The target, SseB protein N-terminal domain-containing protein from Microbacterium: MDTENLDNAPVLVAELDRLHADAGGAGIDGEIAVWKAATRLGVWFFINRGTDDAVVPYAVQPPGMAPVVCVYSCRERAAAAAAALGQGEDVVFGLLTPKALEYALALGERGAGGIVLDHPRIGLWTPMANVSRFGAWLVPQSAIRRVSADEA

The starting design, a 67-residue minibinder: MEEERPYTPEEVIKIFEEAGDEGLKKAFEKRLKEPELEKRLEEVNRSPESATFYLRGVLQEFALAEQ

Predicted structure:
């Protein structure tokens, strides 16, 4: 599936902000609800810190922890983060969410400790062990286009 | 040295209070009697930032396992 022109519907992206604001008082169950909503997006975006031939996803590393890979809920948020790093929008790439989960888990096999959503705007993270459970939340393949802005 | 020992549950609660994270505090308090949480405390680095980061992941893990 070609993801060059895909993005997530703005209303679904904005729902992450609302869920996260509510989760500040709702605790862990609220955080899980944010990740469920994120997993039901059609596309996750990443920032390439490497080259076209040797992709290195942008990650942050809290003290004493393994690197945490940054995942973005829309192209605009990824581009803003890339700009903060002094990079252009061309380093942003998207993966359909089922492929994005596979990619994240493969990075876990190579030492990544987890993923973080929309850093630093949301900044909610989860360990790779939890990412392996997200697959049950995926929208069916036939529904991916309905959650993407490109279908409009 | 005290810095080399695992955090006590009381120390963790104080860390969450000082961070203003009532959600983490409540989730942690619900599980204080669970042997698996006590075991995971031994894995926590003695840094408030690292403890908050690690234990958030652990508490999420436990909640997901109950689904």
């Amino acid at each position: 599936m070609d993801t060059e022109n895909l993005d997530n519907a703005p209303v679904l992206v904005a729902e992450l902000d609302r869920l996260h604001a509510d989760a500040g008082g709702a605790g862990i169950d609220g955080e899980i609800a944010v990740w469920k909503a994120a997993t039901r997006l059609g596309v996750w975006f990443f920032i390439n810190r490497g080259t076209d031939d040797a992709v290195v996803p942008y990650a942050v590393q809290p003290p004493g922890m393994a690197p945490v890979v940054c995942v973005y809920s829309c192209r605009e948020r990824a581009a803003a983060a890339a700009a903060a790093l002094g990079q252009g929008e061309d380093v942003v790439f998207g993966l359909l969410t089922p492929k994005a989960l596979e990619y994240a888990l493969a990075l876990g096999e190579r030492g990544a400790g987890g993923i973080v959503l929309d850093h630093p705007r949301i900044g909610l993270w989860t360990p790779m062990a939890n990412v392996s459970r997200f697959g049950a939340w995926l929208v069916p393949q036939s529904a991916i286009r309905r959650v993407s802005a490109d279908e409009a | 040295m005290e810095e080399e020992r695992p955090y006590t549950p009381e120390e963790v609660i104080k860390i969450f209070e000082e961070a203003g994270d009532e959600g983490l505090k409540k989730a942690f308090e619900k599980r204080l009697k669970e042997p698996e949480l006590e075991k995971r405390l031994e894995e926590v680095n003695r840094s408030p930032e690292s403890a908050t980061f690690y234990l958030r992941g652990v508490l999420q893990e436990f909640a997901l396992a109950e689904q």

The site combined a helical face of the target (Ile28, Glu31, Ile32, Asn130, Arg133, Trp137), a strand around Trp125 and a loop from Pro62 to Met65. The binder met it mainly with its fourth helix, with additional contacts from helix 2 and the loop before helix 4. All structures and outcomes here were model predictions, and none came from an experiment. Each step made substitutions in the incumbent, the best binder up to that point, and was compared with it.

Step 1. In the p.Ala51Leu/p.Phe53Arg/p.Leu64Phe variant, predicted recognition of the target was far poorer than in the starting design. Ala51 had made no steady contact, but Phe53 had rested on target Pro62, Met65, Val68 and Trp125, and Leu64 on target Ile32, Asn130, Arg133 and Trp137. The model could no longer place the binder reliably. Charge in one nonpolar patch and a rigid ring in the other were both plausible causes.

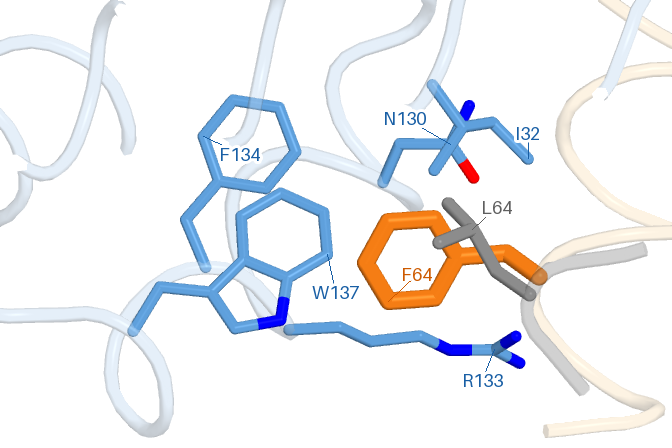
The p.Leu64Phe site with target Ile32, Arg133 and Trp137, showing the old side chain in gray, the new one in orange and target residues in blue. Here and below, any dashes link polar atoms that lie close in one sampled model; the description keeps to bonds found in a majority of the models.

Step 2. For p.Gly23Ser, the binding outlook was likely negative. Gly23, in helix 2, had only grazed target Gly27. Serine also brushed target Ile28 and Glu31, but the neighboring binder Leu24 lost its packing against Ile28. Even a small side chain may have nudged this helix away.

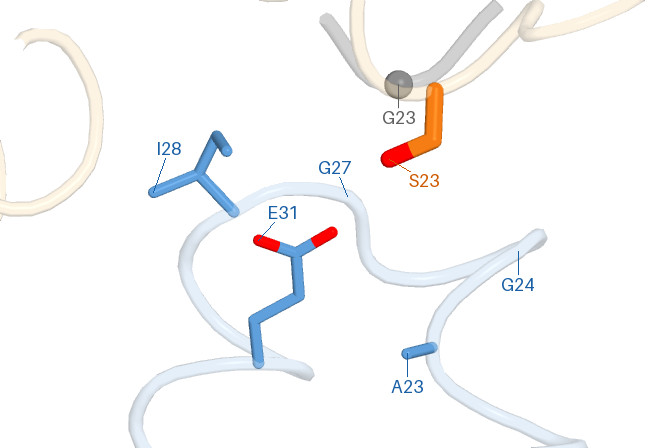
The p.Gly23Ser site with target Gly27, Ile28 and Glu31.

Step 3. On a quick pass, p.Gly57Glu seemed to hurt predicted binding badly. Gly57, midway along helix 4, had lain just within reach of target Trp125, Pro127 and Asn130, and the variant had no dependable pose. The glycine's slight contacts probably reflected a close approach with little room for a long, charged side chain.

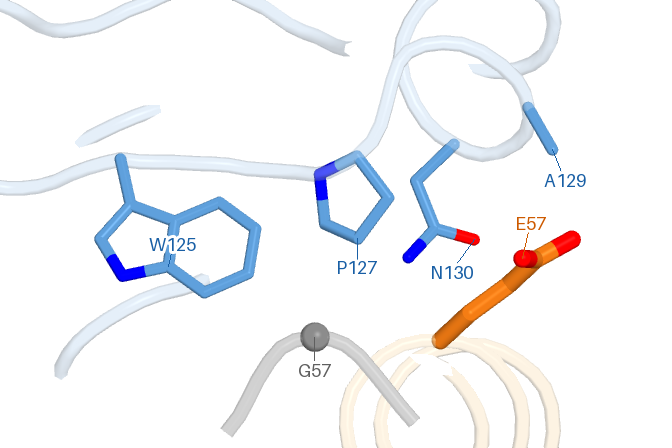
The p.Gly57Glu site with target Trp125, Pro127 and Asn130.

Step 4. What happened to predicted binding with p.Gln60Asn was that it fell steeply. Gln60 had packed against target Ile28 and hydrogen-bonded to Glu31, Thr126 and the Trp125 backbone, linking the target's helix and strand. With asparagine, no convincing complex emerged. The amide was retained on a chain one carbon shorter, so reach was probably what mattered.

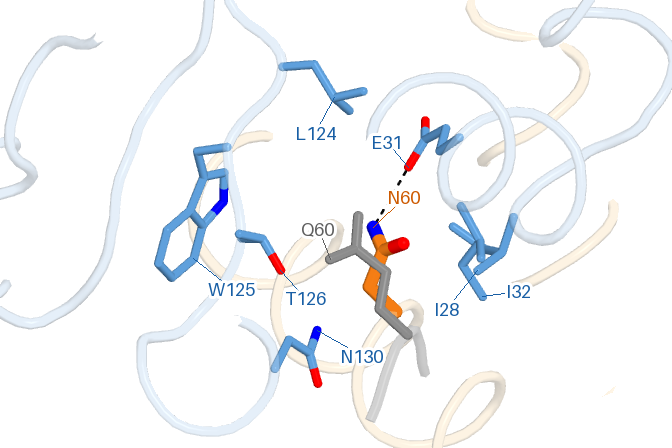
The p.Gln60Asn site with target Ile28, Glu31, Trp125 and Thr126.

Step 5. In the p.Gly23His/p.Ser50Met/p.Gly57Ser variant, modelled recognition was much poorer, and the binder's position became uncertain. Methionine could not supply the hydrogen bond from Ser50 to the target Pro63 backbone, and both glycines gained side chains close to the target. Crowding would fit the earlier glycine results, though no single substitution could be blamed.

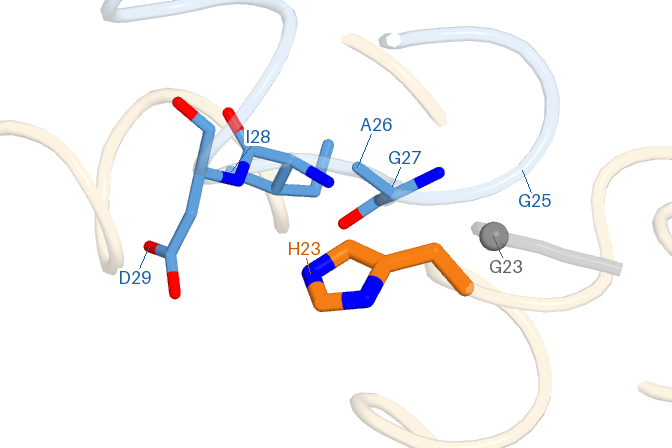
The p.Gly23His site, overlaid on the earlier pose, with target Gly27, Ile28 and Asp29.

Step 6. The binding outlook for p.Arg56Tyr/p.Gly57Phe/p.Gln60Arg was likely very negative. Arg56 had formed a salt bridge with target Glu31, which neutral tyrosine could not reproduce. The variant also put a ring at position 57 and replaced the amide of Gln60 with a longer, charged group. No trustworthy pose remained, and any of the three could have been responsible.

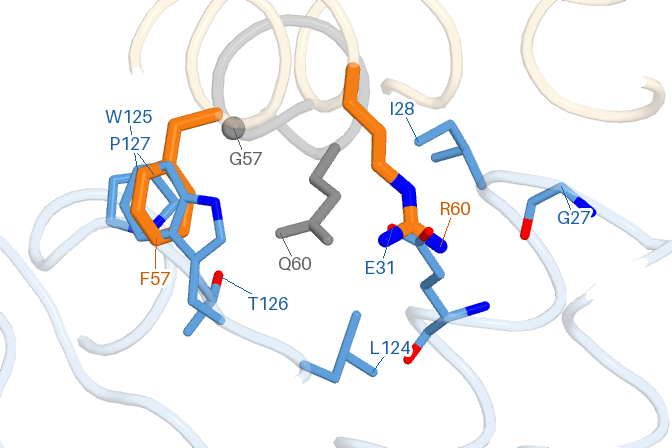
The p.Gly57Phe and p.Gln60Arg sites, overlaid on the earlier pose, with target Glu31, Trp125 and Pro127.

Step 7. At first look, p.Ala27Met/p.Phe53Trp/p.Arg56Glu seemed to do predicted binding serious harm, leaving the docking unresolved. Ala27 had sat against target Ile28 and Phe53 between the target's loop and Trp125, and both became bulkier. Glutamate at 56 swapped the partner of target Glu31 for a like charge. Repulsion was a reasonable suspect, but was not tested alone.

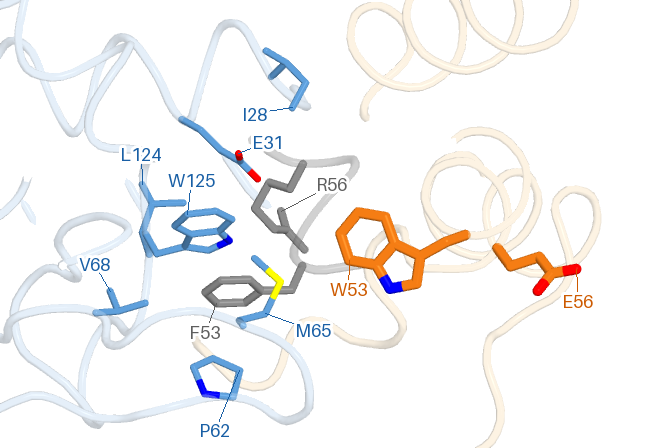
The p.Phe53Trp and p.Arg56Glu sites, overlaid on the earlier pose, with target Glu31, Met65 and Trp125.

Step 8. With p.Phe53Ile, predicted binding went up. Isoleucine kept the packing against target Pro62, Met65 and Trp125 and the backbone hydrogen bond to Trp125, while giving up Val68. A lost contact did not explain a gain, but a compact, branched hydrophobe may have seated more comfortably than the ring. This variant became the incumbent.

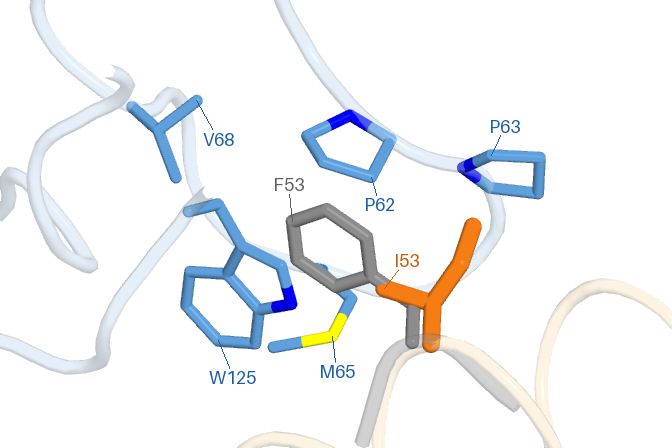
The p.Phe53Ile site with target Pro62, Met65, Val68 and Trp125.

Step 9. In the p.Leu24Phe variant, predicted recognition was far poorer than in the incumbent. Leu24 by then only skimmed target Ile28, whereas phenylalanine pressed against both Ile28 and Glu31. Binder Arg56, however, stopped packing against Glu31. The ring seemed to have won its contacts at the expense of a more useful one.

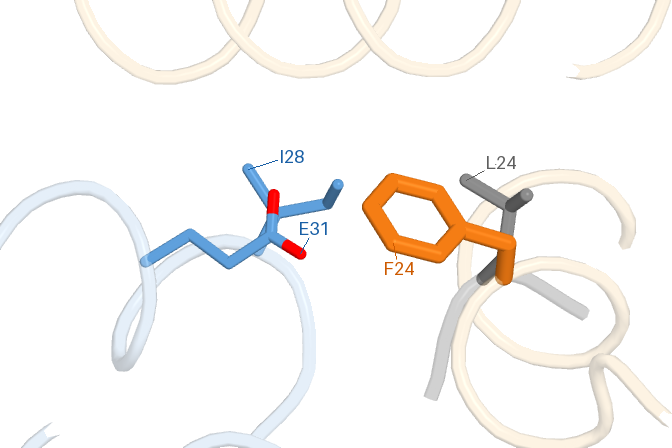
The p.Leu24Phe site with target Ile28 and Glu31.

Step 10. For p.Ser50Pro/p.Tyr54Phe/p.Leu64Ile, the binding outlook was likely strongly negative. Proline lost the hydrogen bond to target Pro63 and merely grazed Gly64, position 54 lost its light touch on target Met65, and Ile64 kept leucine's partners. The binder's Gly57 backbone gained a hydrogen bond to target Asn130, but Ile53 came off Pro62 and Arg56 no longer packed against Glu31. Together, these suggested a shift of helix 4 that weakened its hold on the target loop.

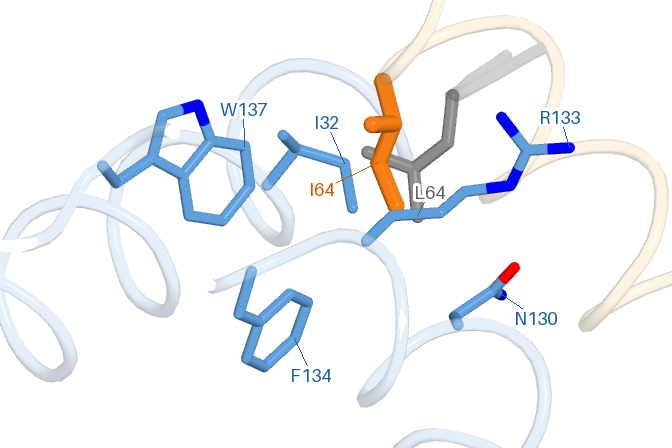
The p.Leu64Ile site with target Ile32, Asn130, Arg133 and Trp137.

Step 11. A quick pass on p.Leu64Tyr suggested heavy damage to predicted binding. Leucine had nestled among target Ile32, Asn130, Arg133 and Trp137, and with tyrosine the model found no settled arrangement. Despite the nearby tryptophan, the pocket seemed unsuited to a large ring, as step 1 had also allowed.

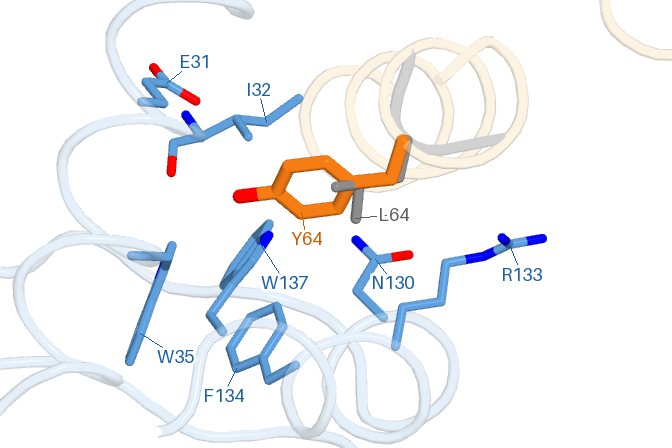
The p.Leu64Tyr site, overlaid on the earlier pose, with target Ile32, Arg133 and Trp137.

Step 12. What p.Glu49Asp did to expected binding was lower it. Glu49, near the start of helix 4, had leaned on target Pro63, while aspartate made no lasting contact. The charge was unchanged, so the extra methylene had probably supplied the reach to the proline ring.

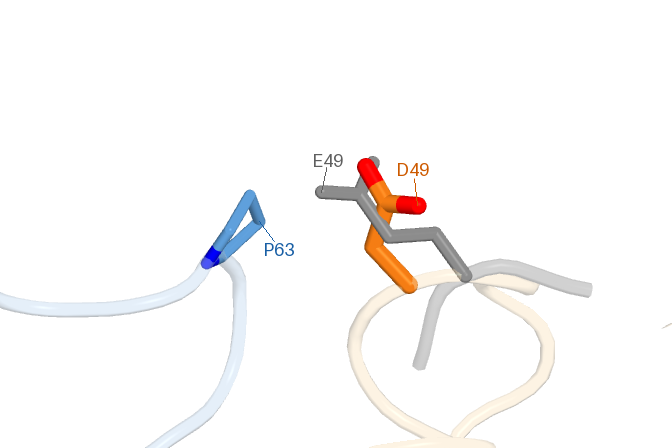
The p.Glu49Asp site with target Pro63.

Step 13. In the p.Leu59Glu/p.Gln60Pro/p.Leu64Asp variant, computed recognition was much poorer, with no credible pose. Leu59 had covered target Ile28, and both it and the pocket-filling Leu64 became acids, which are costly to bury. Proline removed the hydrogen-bonding side chain of Gln60 and could also have kinked the helix. Their separate effects remained unknown.

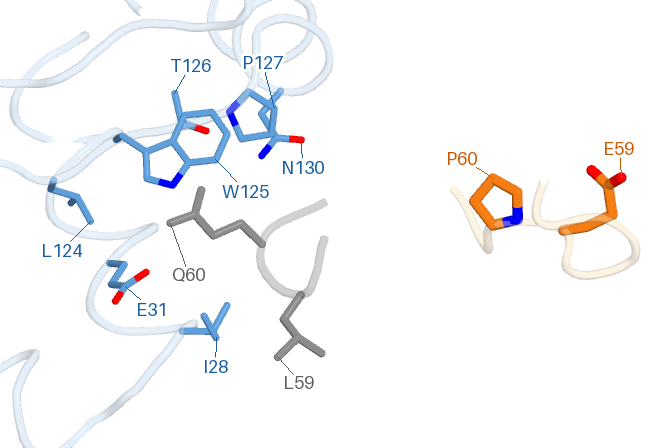
The p.Leu59Glu and p.Gln60Pro sites, overlaid on the earlier pose, with target Ile28, Glu31 and Thr126.

Step 14. The binding outlook for p.Glu61Asp was likely very negative. Glu61 had made only glancing contact with target Asn130, yet the variant could not be docked with confidence. The contacts did not account for so large an effect, although aspartate's weaker preference for helices may have contributed.

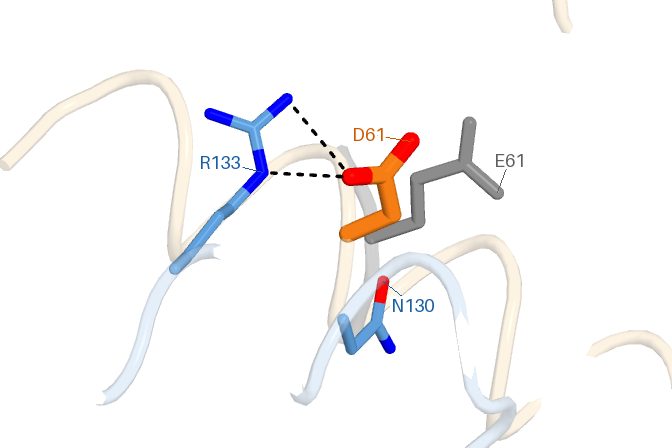
The p.Glu61Asp site with target Asn130 and Arg133.

Step 15. On a quick look, p.Leu41Lys seemed to hurt modelled binding severely. Leu41, in helix 3, had no steady contact with the target, but the complex became ill-defined. The cause was presumably indirect, perhaps a charge disrupting the binder's own hydrophobic packing.

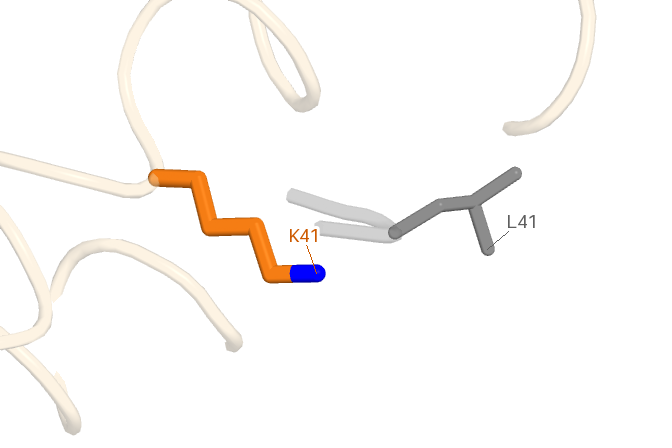
The p.Leu41Lys site, overlaid on the earlier pose, with no target residue near enough to draw.

Step 16. With p.Glu49Asn/p.Leu59Met/p.Ala65Val, predicted binding dropped sharply and no reliable pose was found. Position 49 was shortened again beside target Pro63, and position 59 stayed hydrophobic beside Ile28. Ala65, which had just reached target Arg133, became a branched residue less comfortable in helices. The combination did not reveal which mattered most.

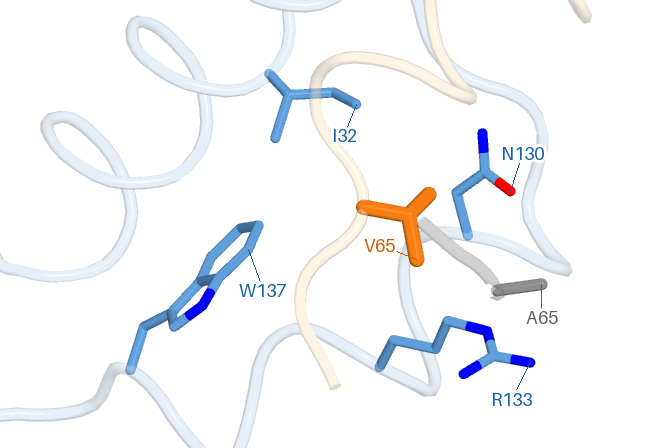
The p.Ala65Val site, overlaid on the earlier pose, with target Asn130, Arg133 and Trp137.

Step 17. In the p.Asn45Pro/p.Ser47Asn/p.Leu59Met variant, predicted recognition was greatly improved over the incumbent. In the binder's loop, Asn45 had by then only grazed target Gly64, whereas proline packed against it, and position 47 still made no steady contact. Met59 covered target Ile28 as leucine had. Binder Ser50 gained packing against Met65 and Glu61 against Pro127, while Ala27 left Ile28.

Proline may have stiffened the loop in a useful shape, but the credit belonged to the set, which was carried forward whole. Methionine at 59 was evidently compatible with the site, making it a less likely culprit in step 16.

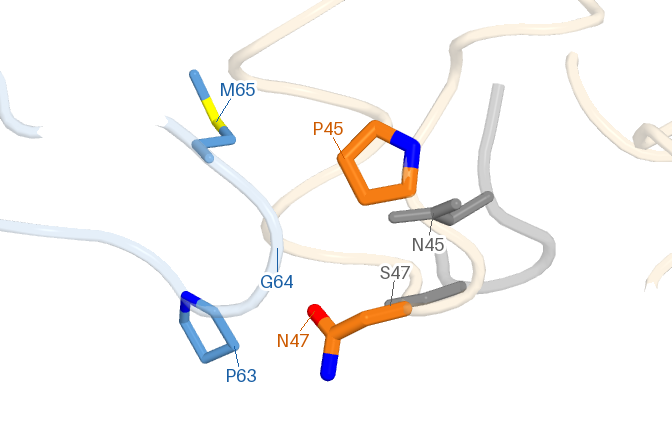
The p.Asn45Pro and p.Ser47Asn sites with target Pro63, Gly64 and Met65.

Step 18. For p.Ser50Glu, the binding outlook was likely strongly negative. Serine had hydrogen-bonded to the target Pro63 backbone and packed against Met65, while glutamate simply lay against Pro63 and Gly64. Binder Glu49 and Ile53 picked up Pro63, and Ala27 regained Ile28. However, Pro45 left Gly64, Tyr54 left Met65, and Ile53 lost its backbone hydrogen bond to target Trp125. A longer side chain unable to donate serine's hydrogen bond had apparently displaced this end of the interface.

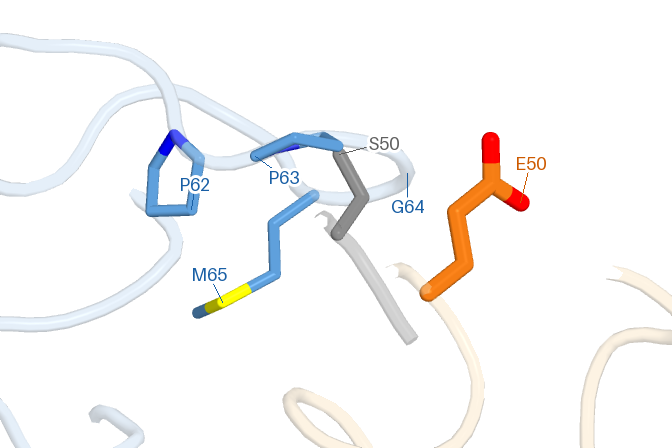
The p.Ser50Glu site with target Pro63, Gly64 and Met65.

The best design overall came from step 17 and carried p.Asn45Pro/p.Ser47Asn/p.Phe53Ile/p.Leu59Met. It had a confidently modelled interface and was predicted to bind far better than the start.

Its sequence: MEEERPYTPEEVIKIFEEAGDEGLKKAFEKRLKEPELEKRLEEVPRNPESATIYLRGVMQEFALAEQ

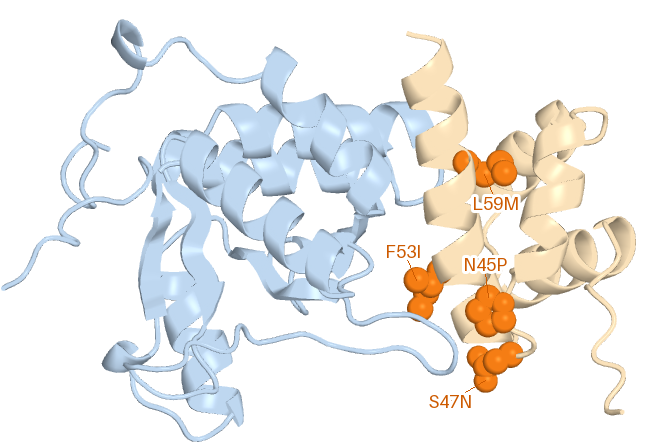
The whole final complex, with the target in pale blue, the binder in pale orange and side chains that differ from the start as orange spheres.

Overall, the predictions favored a binder whose fourth helix lay close to the target with moderately sized hydrophobes: isoleucine at 53 against target Pro62, Met65 and Trp125, and leucine at 64 in the pocket around Ile32 and Trp137. Between them, they favored a full-length glutamine at 60 for its hydrogen bonds to Glu31, Thr126 and Trp125, and glycine at 57. The best design also kept Arg56 paired with target Glu31 and Met59 over Ile28, though neither was varied alone.

At the target's loop, the predictions favored a small hydrogen-bond donor at binder position 50 and glutamate's reach at 49, with Pro45 and Tyr54 adding packing in the best design. They disfavored extra bulk at 23, 24, 57 and 64, shortening at 49, 60 and 61, and a positive charge in place of Leu41. New contacts did not pay off in the models when they came at the cost of those already holding helix 4 in place.